# Substitutions in a nanobody against a bacterial SH3 domain

The target was a bacterial dipeptidyl-peptidase SH3 domain-containing protein from Sphingomonas.

Target sequence: MIASHYAEPVNRTVRSAATLRATPSDGGDAIRDLAPGEPFDLLDDTLGWAWGYAGIDRRVGYVPSIALDG

Starting nanobody, numbered sequentially: EVQLVESGGGVVQPGGSLRLSCAASGFTFSLITMYWYRQAAGIERELIASITNDGEAYYVDSVKGRFTISRDNSENTMYLQMNSLRAEDTGLYYCASRVPYRYSGPRGASNYWGQGTLVTVSS

Backbone model:
């Protein structure tokens, strides 16, 4: 499946605690931690990294795809 | 219409306590995760605590052990008990939520914020 960041965001939920990062890598700078249950508006999901807006505060960044449900 | 209304803010001395309330209406509160954010002057709003519909709580490290989030689903109200307050806790405190509009799927949800309640910890 090809993810498209030009489409409307897909609403996901954080399934397990994860760190929102500035780049799609485990070494990327941490933006903030995400709690289980936080919304994640997904724009792109490529090579194991989801990119979009996290939380009610809509912080942009990357989280491991496996940290989201759906 | 969804409404979130915070109350309970005020001026306290360091080491003091406050209890904030967030009264919710216009949605099925008992099904929805609720959040507390705070915003100090010149800083982006930060998540400080959340509570799932069945009472599971999350806290950021800076408030863990000092703040307690809770909810009363029969009263459609969320609370934040803030103890051992410090100057860095000063800020505008918001409750927030993501509410499904008519439960129409992932695209049928909107974010809602209260107006905020001011907490000032002054020494």

All structures and binding effects described here were computed, not measured.

## Arginine 98 to alanine, arginine 107 to proline, asparagine 111 to aspartate

Set against the starting nanobody, this design had inferior predicted binding. In the binder's CDR3, Arg98 had packed against target Pro39 and formed a salt bridge with Asp41, Asn111 had rested on target Ile56, and Arg107 had grazed target Pro9. The variant could not be placed reliably. Losing the salt bridge was a plausible cause, though no substitution was tested alone.

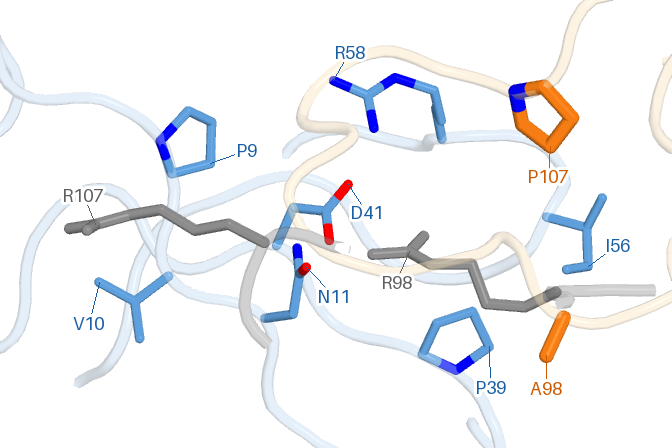
Arginine 98 to alanine and arginine 107 to proline, overlaid on the earlier pose, with old side chains gray, new ones orange and target residues, including Pro9, Pro39 and Asp41, blue. The close-ups each come from a single predicted structure, whose polar contacts are dashed; the text goes by what most predictions agree on, which may be fewer bonds.

## Tyrosine 58 to valine, serine 97 to phenylalanine

On this prediction, the pair made binding weaker. Tyr58 in CDR2 had lain against target Ala35, while Ser97 in CDR3 had only brushed target Ile56. The new contacts were uncertain, but valine may have been too short, or phenylalanine too bulky.

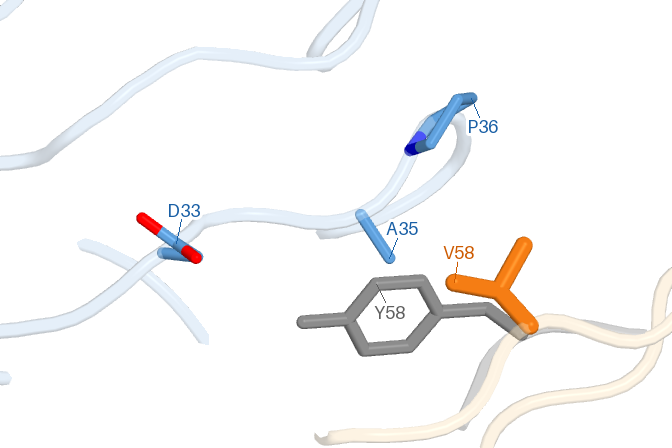
Tyrosine 58 to valine, overlaid on the earlier pose beside target Asp33, Ala35 and Pro36.

## Tyrosine 58 to tryptophan, proline 106 to aspartate

When these substitutions were made, predicted binding went up sharply, and the design became the current lead. Where binder Tyr58 had packed only against target Ala35, Trp58 spread across Asp33, Ala35 and Pro36. In CDR3, Pro106 had skimmed target Asn11, and Asp106 made no lasting contact. The broader indole ring was the likelier source of the gain, although the two changes were not separated.

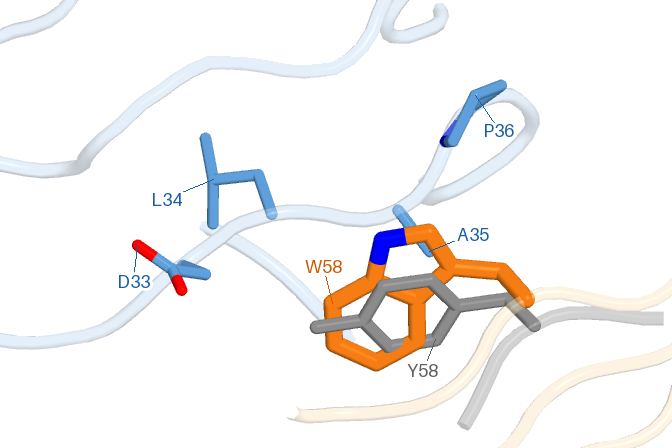
Tyrosine 58 to tryptophan beside target Asp33, Ala35 and Pro36.

## Tryptophan 58 to tyrosine, arginine 107 to proline, asparagine 111 to glutamate

With these substitutions, the modelled binder appeared to bind much less tightly than the current lead, and its position was uncertain. Binder Arg107 had made no regular contact. Suspicion therefore fell on the smaller ring at 58 and the charge replacing Asn111 beside hydrophobic target Ile56, though proline could also have bent CDR3.

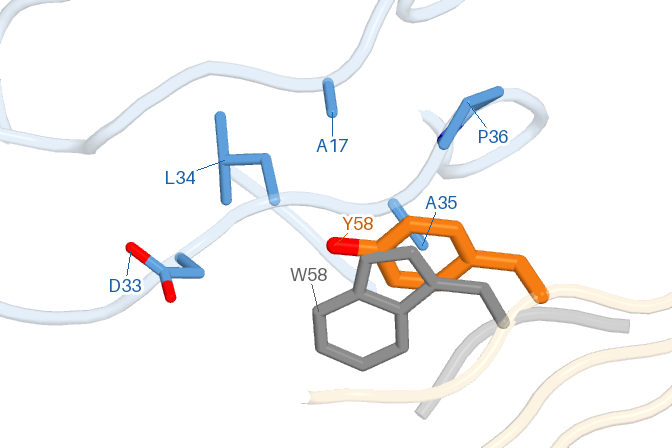
Tryptophan 58 to tyrosine near target Asp33, Ala35 and Pro36.

## Serine 50 to leucine, alanine 96 to tyrosine

The computed result was a large loss of binding relative to the current lead. Ser50 in CDR2 had just reached target Ala35 and Pro36, and Ala96 in CDR3 had packed against target Ile56. No dependable complex emerged, perhaps because larger side chains did not fit so close to the target.

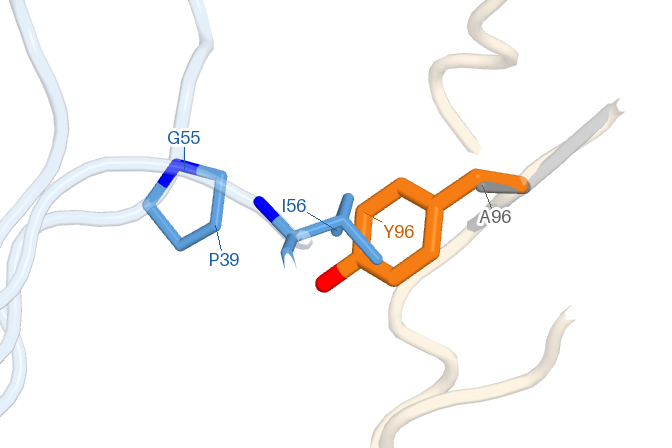
Alanine 96 to tyrosine, superimposed on the earlier pose near target Pro39, Gly55 and Ile56.

## Tryptophan 58 to phenylalanine, arginine 98 to tyrosine

Compared with the current lead, this design was far inferior in predicted binding. It shrank the ring that had covered target Asp33, Ala35 and Pro36 and removed the charge paired with target Asp41. Either could have mattered, and there was no trustworthy structure to tell them apart.

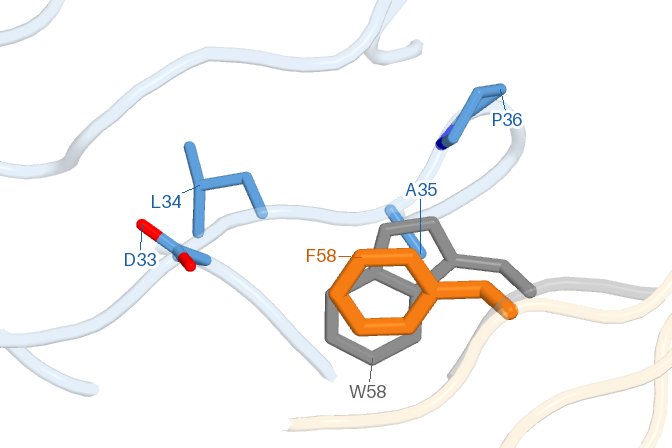
Tryptophan 58 to phenylalanine beside target Asp33, Ala35 and Pro36.

## Tryptophan 58 to isoleucine

This substitution was predicted to make binding much weaker, and it left no clear binding mode. Because it came alone, it showed that binder position 58 mattered in itself. Isoleucine kept the site hydrophobic but probably could not cover the target stretch from Asp33 to Pro36 as the flat indole had.

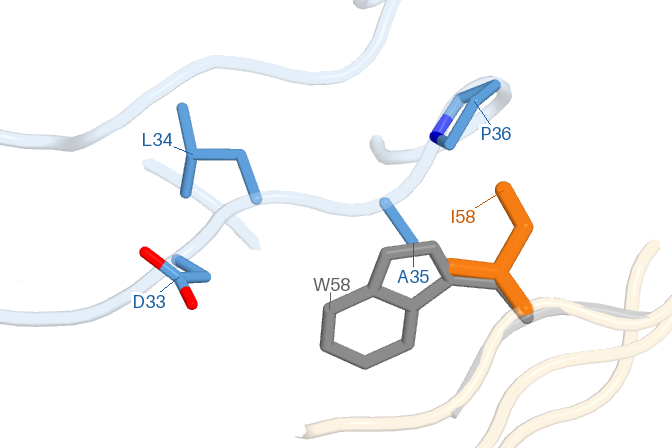
Tryptophan 58 to isoleucine, overlaid on the earlier pose along target Asp33 to Pro36.

## Tyrosine 35 to arginine

When this substitution was made, predicted binding fell steeply. Tyr35 in CDR1 had hydrogen-bonded to the backbone of target Gly37 and packed against Glu38 and Ile56. Arginine's contacts could not be established, but a flexible, charged chain seemed a poor replacement for the ring, even near acidic target Glu38.

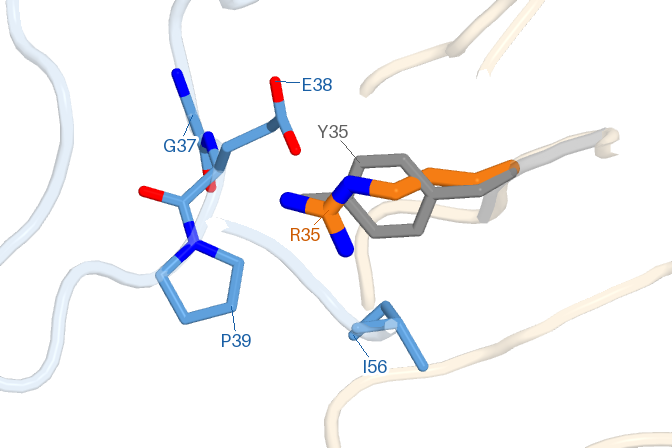
Tyrosine 35 to arginine, laid onto the earlier pose near target Gly37, Glu38 and Ile56.

## Threonine 33 to valine, tryptophan 58 to tyrosine, arginine 98 to alanine

With these changes, the binder was predicted to hold the target far less tightly, in no well-defined orientation. Thr33 in CDR1 had lacked a consistent contact. The more probable causes were the loss of binder Trp58's broad packing and of Arg98's salt bridge to target Asp41.

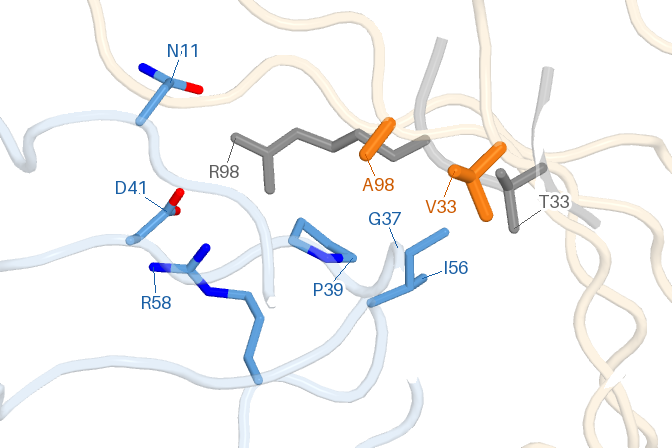
Arginine 98 to alanine and threonine 33 to valine, with target Gly37, Pro39 and Asp41.

## Tyrosine 35 to phenylalanine

The computed result was a gain in binding, and this design became the current lead. Binder Phe35 gave up the hydrogen bond to target Gly37, but packed against Gly37 and Pro39 as well as Glu38 and Ile56. A buried hydroxyl must repay the cost of leaving water. This one may not have done so, and its removal may have let the ring sit more snugly. Binder Thr33 also came to rest on target Gly37.

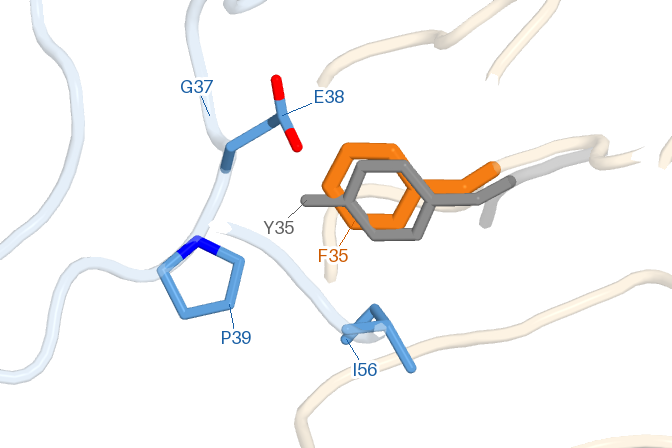
Tyrosine 35 to phenylalanine among target Gly37, Glu38, Pro39 and Ile56.

## Phenylalanine 35 to glutamine

Set against the current lead, this design showed far inferior predicted binding and could not be positioned with confidence. Polar, flexible glutamine presumably failed to reproduce the ring's packing against target Gly37, Glu38, Pro39 and Ile56.

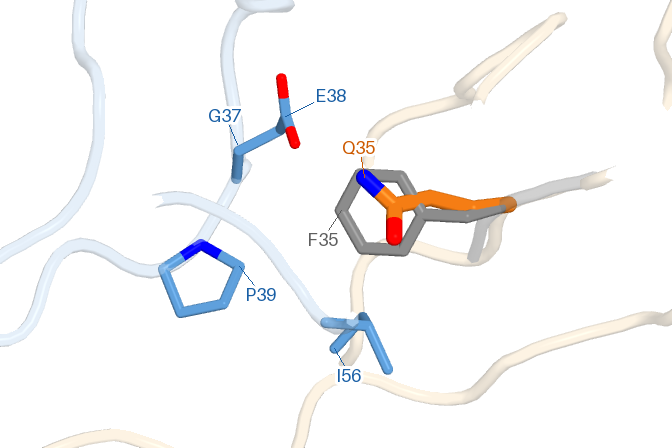
Phenylalanine 35 to glutamine, overlaid on the earlier pose near target Gly37, Pro39 and Ile56.

## Threonine 33 to serine, tyrosine 103 to aspartate, aspartate 106 to tyrosine

On this prediction, binding was about the same, and the substitutions were not kept. Binder Ser33 touched target Gly37 as threonine had, suggesting that the methyl group was dispensable. CDR3 positions 103 and 106 made no persistent contact before or after. Binder Glu56 gained packing against target Pro36 without evident net benefit.

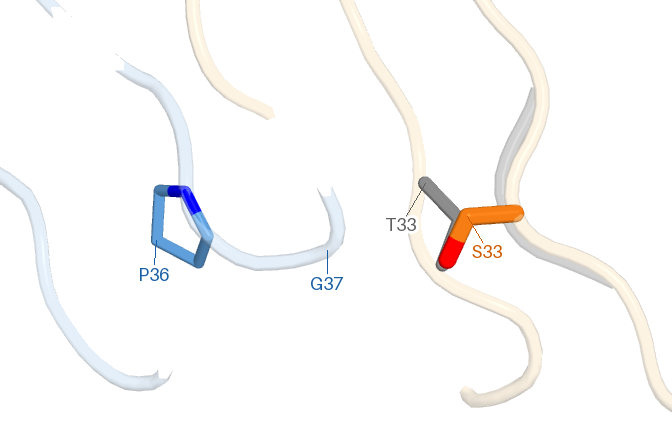
Threonine 33 to serine beside target Pro36 and Gly37.

## Alanine 96 to methionine, serine 97 to valine

When both were introduced, predicted binding dropped far below that of the current lead. Binder Ala96 had sat against target Ile56, which Ser97 had lightly touched. Crowding there was a reasonable explanation, as with tyrosine at 96, although no reliable structure confirmed it.

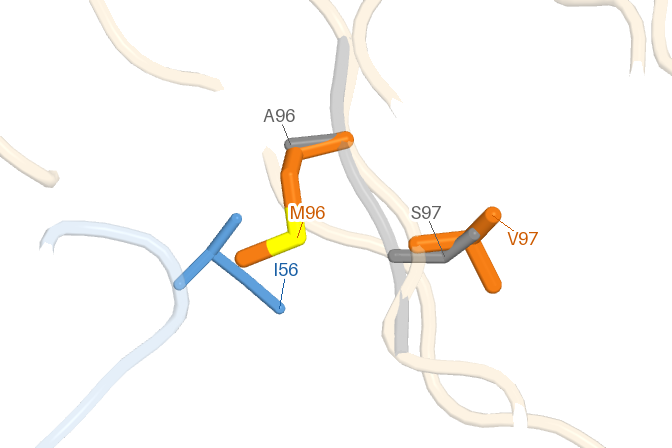
Alanine 96 to methionine and serine 97 to valine, superimposed on the earlier pose at target Ile56.

## Serine 97 to methionine, asparagine 111 to lysine

With this pair, the modelled binder appeared to bind much less tightly, and its placement was unresolved. Both original CDR3 residues had bordered target Ile56. Longer side chains, one of them charged, may have disturbed the packing around it.

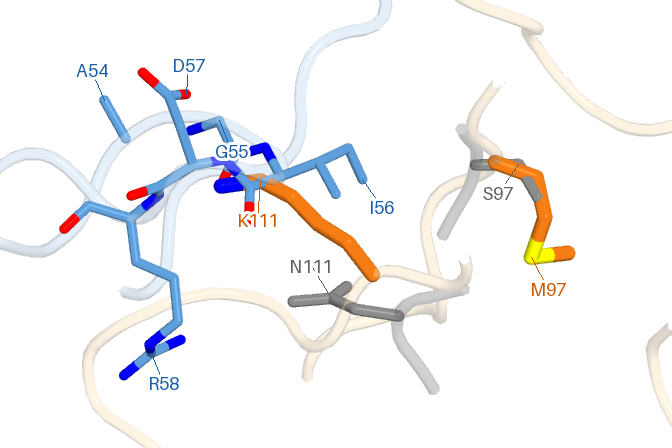
Asparagine 111 to lysine and serine 97 to methionine, laid onto the earlier pose near target Ile56, Asp57 and Arg58.

## Isoleucine 32 to valine, alanine 57 to isoleucine, proline 100 to glutamate

The result was a predicted gain in binding, and all three substitutions entered the current lead. None of these positions, in CDR1, CDR2 and CDR3 respectively, touched the target consistently before or after. Elsewhere, binder Glu56 gained packing against target Pro36, while Trp58 lost its contact with target Asp33. Binder Asp61 also no longer lay near that aspartate, which may have eased repulsion, but the contacts did not clearly explain the gain.

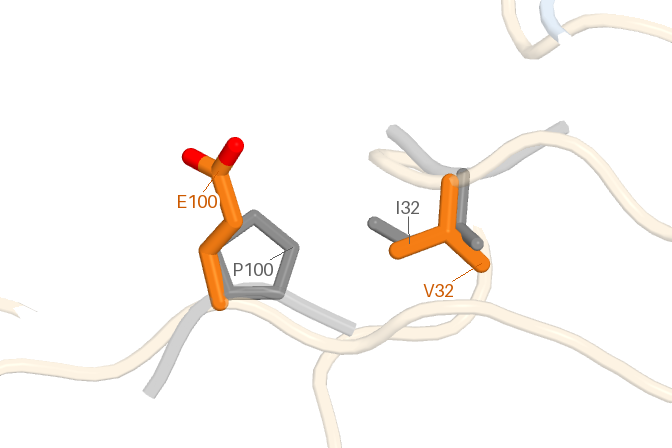
Isoleucine 32 to valine and proline 100 to glutamate, with no target residue near enough to draw.

## Threonine 52 to serine, tryptophan 58 to valine, serine 97 to valine

Against the current lead, this design's computed binding was far inferior, with no convincing arrangement on the target. Binder Thr52 in CDR2 had only grazed target Pro36 and Gly37, as Ser97 had target Ile56. Removing the indole from target Ala35 and Pro36 seemed the likeliest cause, given the result with isoleucine.

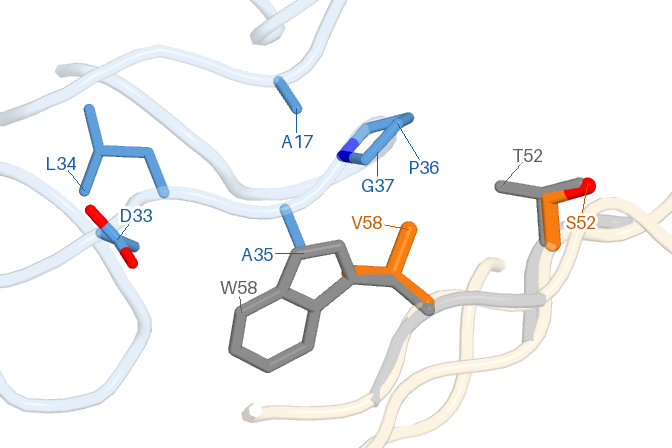
Tryptophan 58 to valine and threonine 52 to serine, overlaid on the earlier pose near target Ala35, Pro36 and Gly37.

## Phenylalanine 35 to leucine

This substitution was predicted to weaken binding greatly. Binder Leu35 still packed against target Glu38 but lost Gly37, Pro39 and Ile56. Since leucine is also hydrophobic, the ring's size and shape appeared to be what spanned this patch.

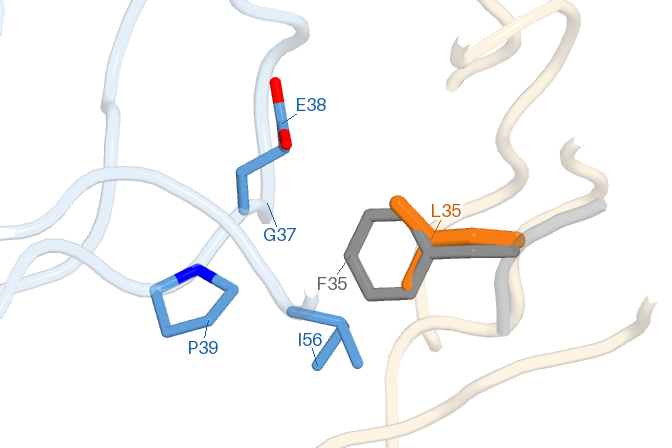
Phenylalanine 35 to leucine among target Gly37, Glu38, Pro39 and Ile56.

## Tryptophan 58 to leucine

When leucine took this position, predicted binding went down sharply, and the complex became uncertain. Like isoleucine, it probably lacked the broad face that tryptophan had laid over target Ala35 and Pro36.

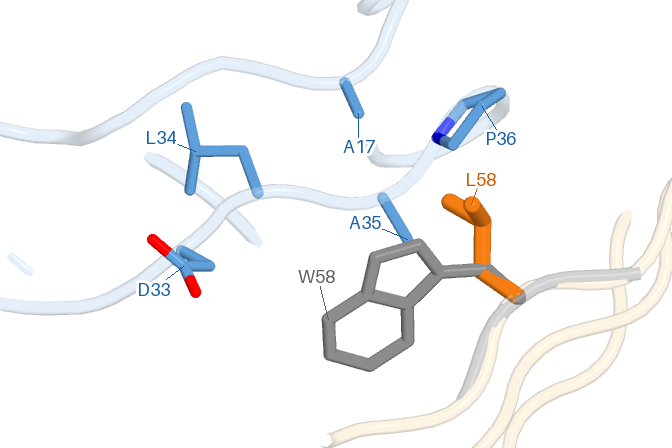
Tryptophan 58 to leucine, superimposed on the earlier pose beside target Ala35 and Pro36.

## Phenylalanine 35 to arginine, asparagine 111 to tryptophan

With these substitutions, the binder was expected to bind far less tightly, and its new contacts could not be assigned. Binder Phe35 and Asn111 had both leaned on target Ile56. Arginine at 35 had already fared badly alone, so the effect of the bulky Trp111 remained unknown.

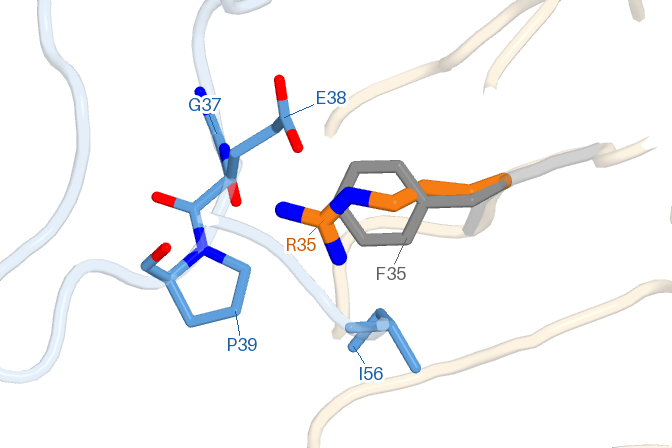
Phenylalanine 35 to arginine, overlaid on the earlier pose near target Glu38, Pro39 and Ile56.

## The final design and what the target favored

The best design carried isoleucine 32 to valine, tyrosine 35 to phenylalanine, alanine 57 to isoleucine, tyrosine 58 to tryptophan, proline 100 to glutamate and proline 106 to aspartate. Its predicted binding was far better than the starting nanobody's, and its interface was modelled with confidence.

Final sequence: EVQLVESGGGVVQPGGSLRLSCAASGFTFSLVTMFWYRQAAGIERELIASITNDGEIWYVDSVKGRFTISRDNSENTMYLQMNSLRAEDTGLYYCASRVEYRYSGDRGASNYWGQGTLVTVSS

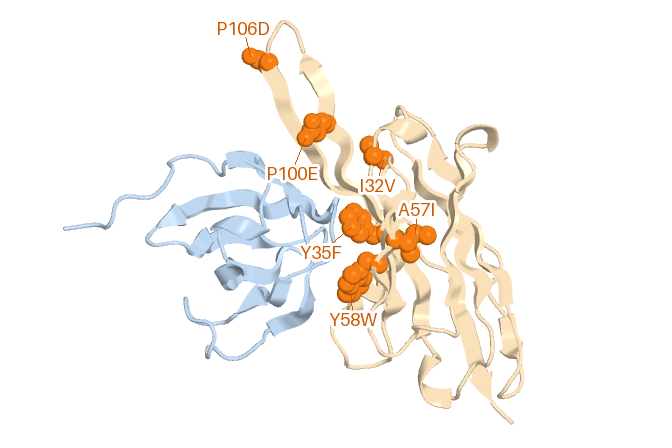
The final complex, with the target pale blue, the binder pale orange and side chains that differ from the start as orange spheres.

The predictions favored two aromatic anchors on the binder: phenylalanine at 35, spanning target Gly37 to Pro39 and Ile56, and tryptophan at 58, over target Ala35 and Pro36. They also favored keeping the binder's compact Ala96, Ser97 and Asn111 around target Ile56, and its Arg98 paired with target Asp41 despite the nearby positive charge of target Arg58. These CDR3 positions, however, were only changed in combinations.

The binder's framework supplied further contacts that were never varied. Tyr37 hydrogen-bonded to target Ile56 and Asp57, Trp113 packed against the same residues, and Leu47 lay against target Arg32 and Glu38.

The predictions disfavored aliphatic or polar replacements for the ring at binder position 35, anything smaller than tryptophan at 58, added bulk or charge around target Ile56, and loss of the salt bridge. They were most tolerant of changes at loop positions with little or no target contact.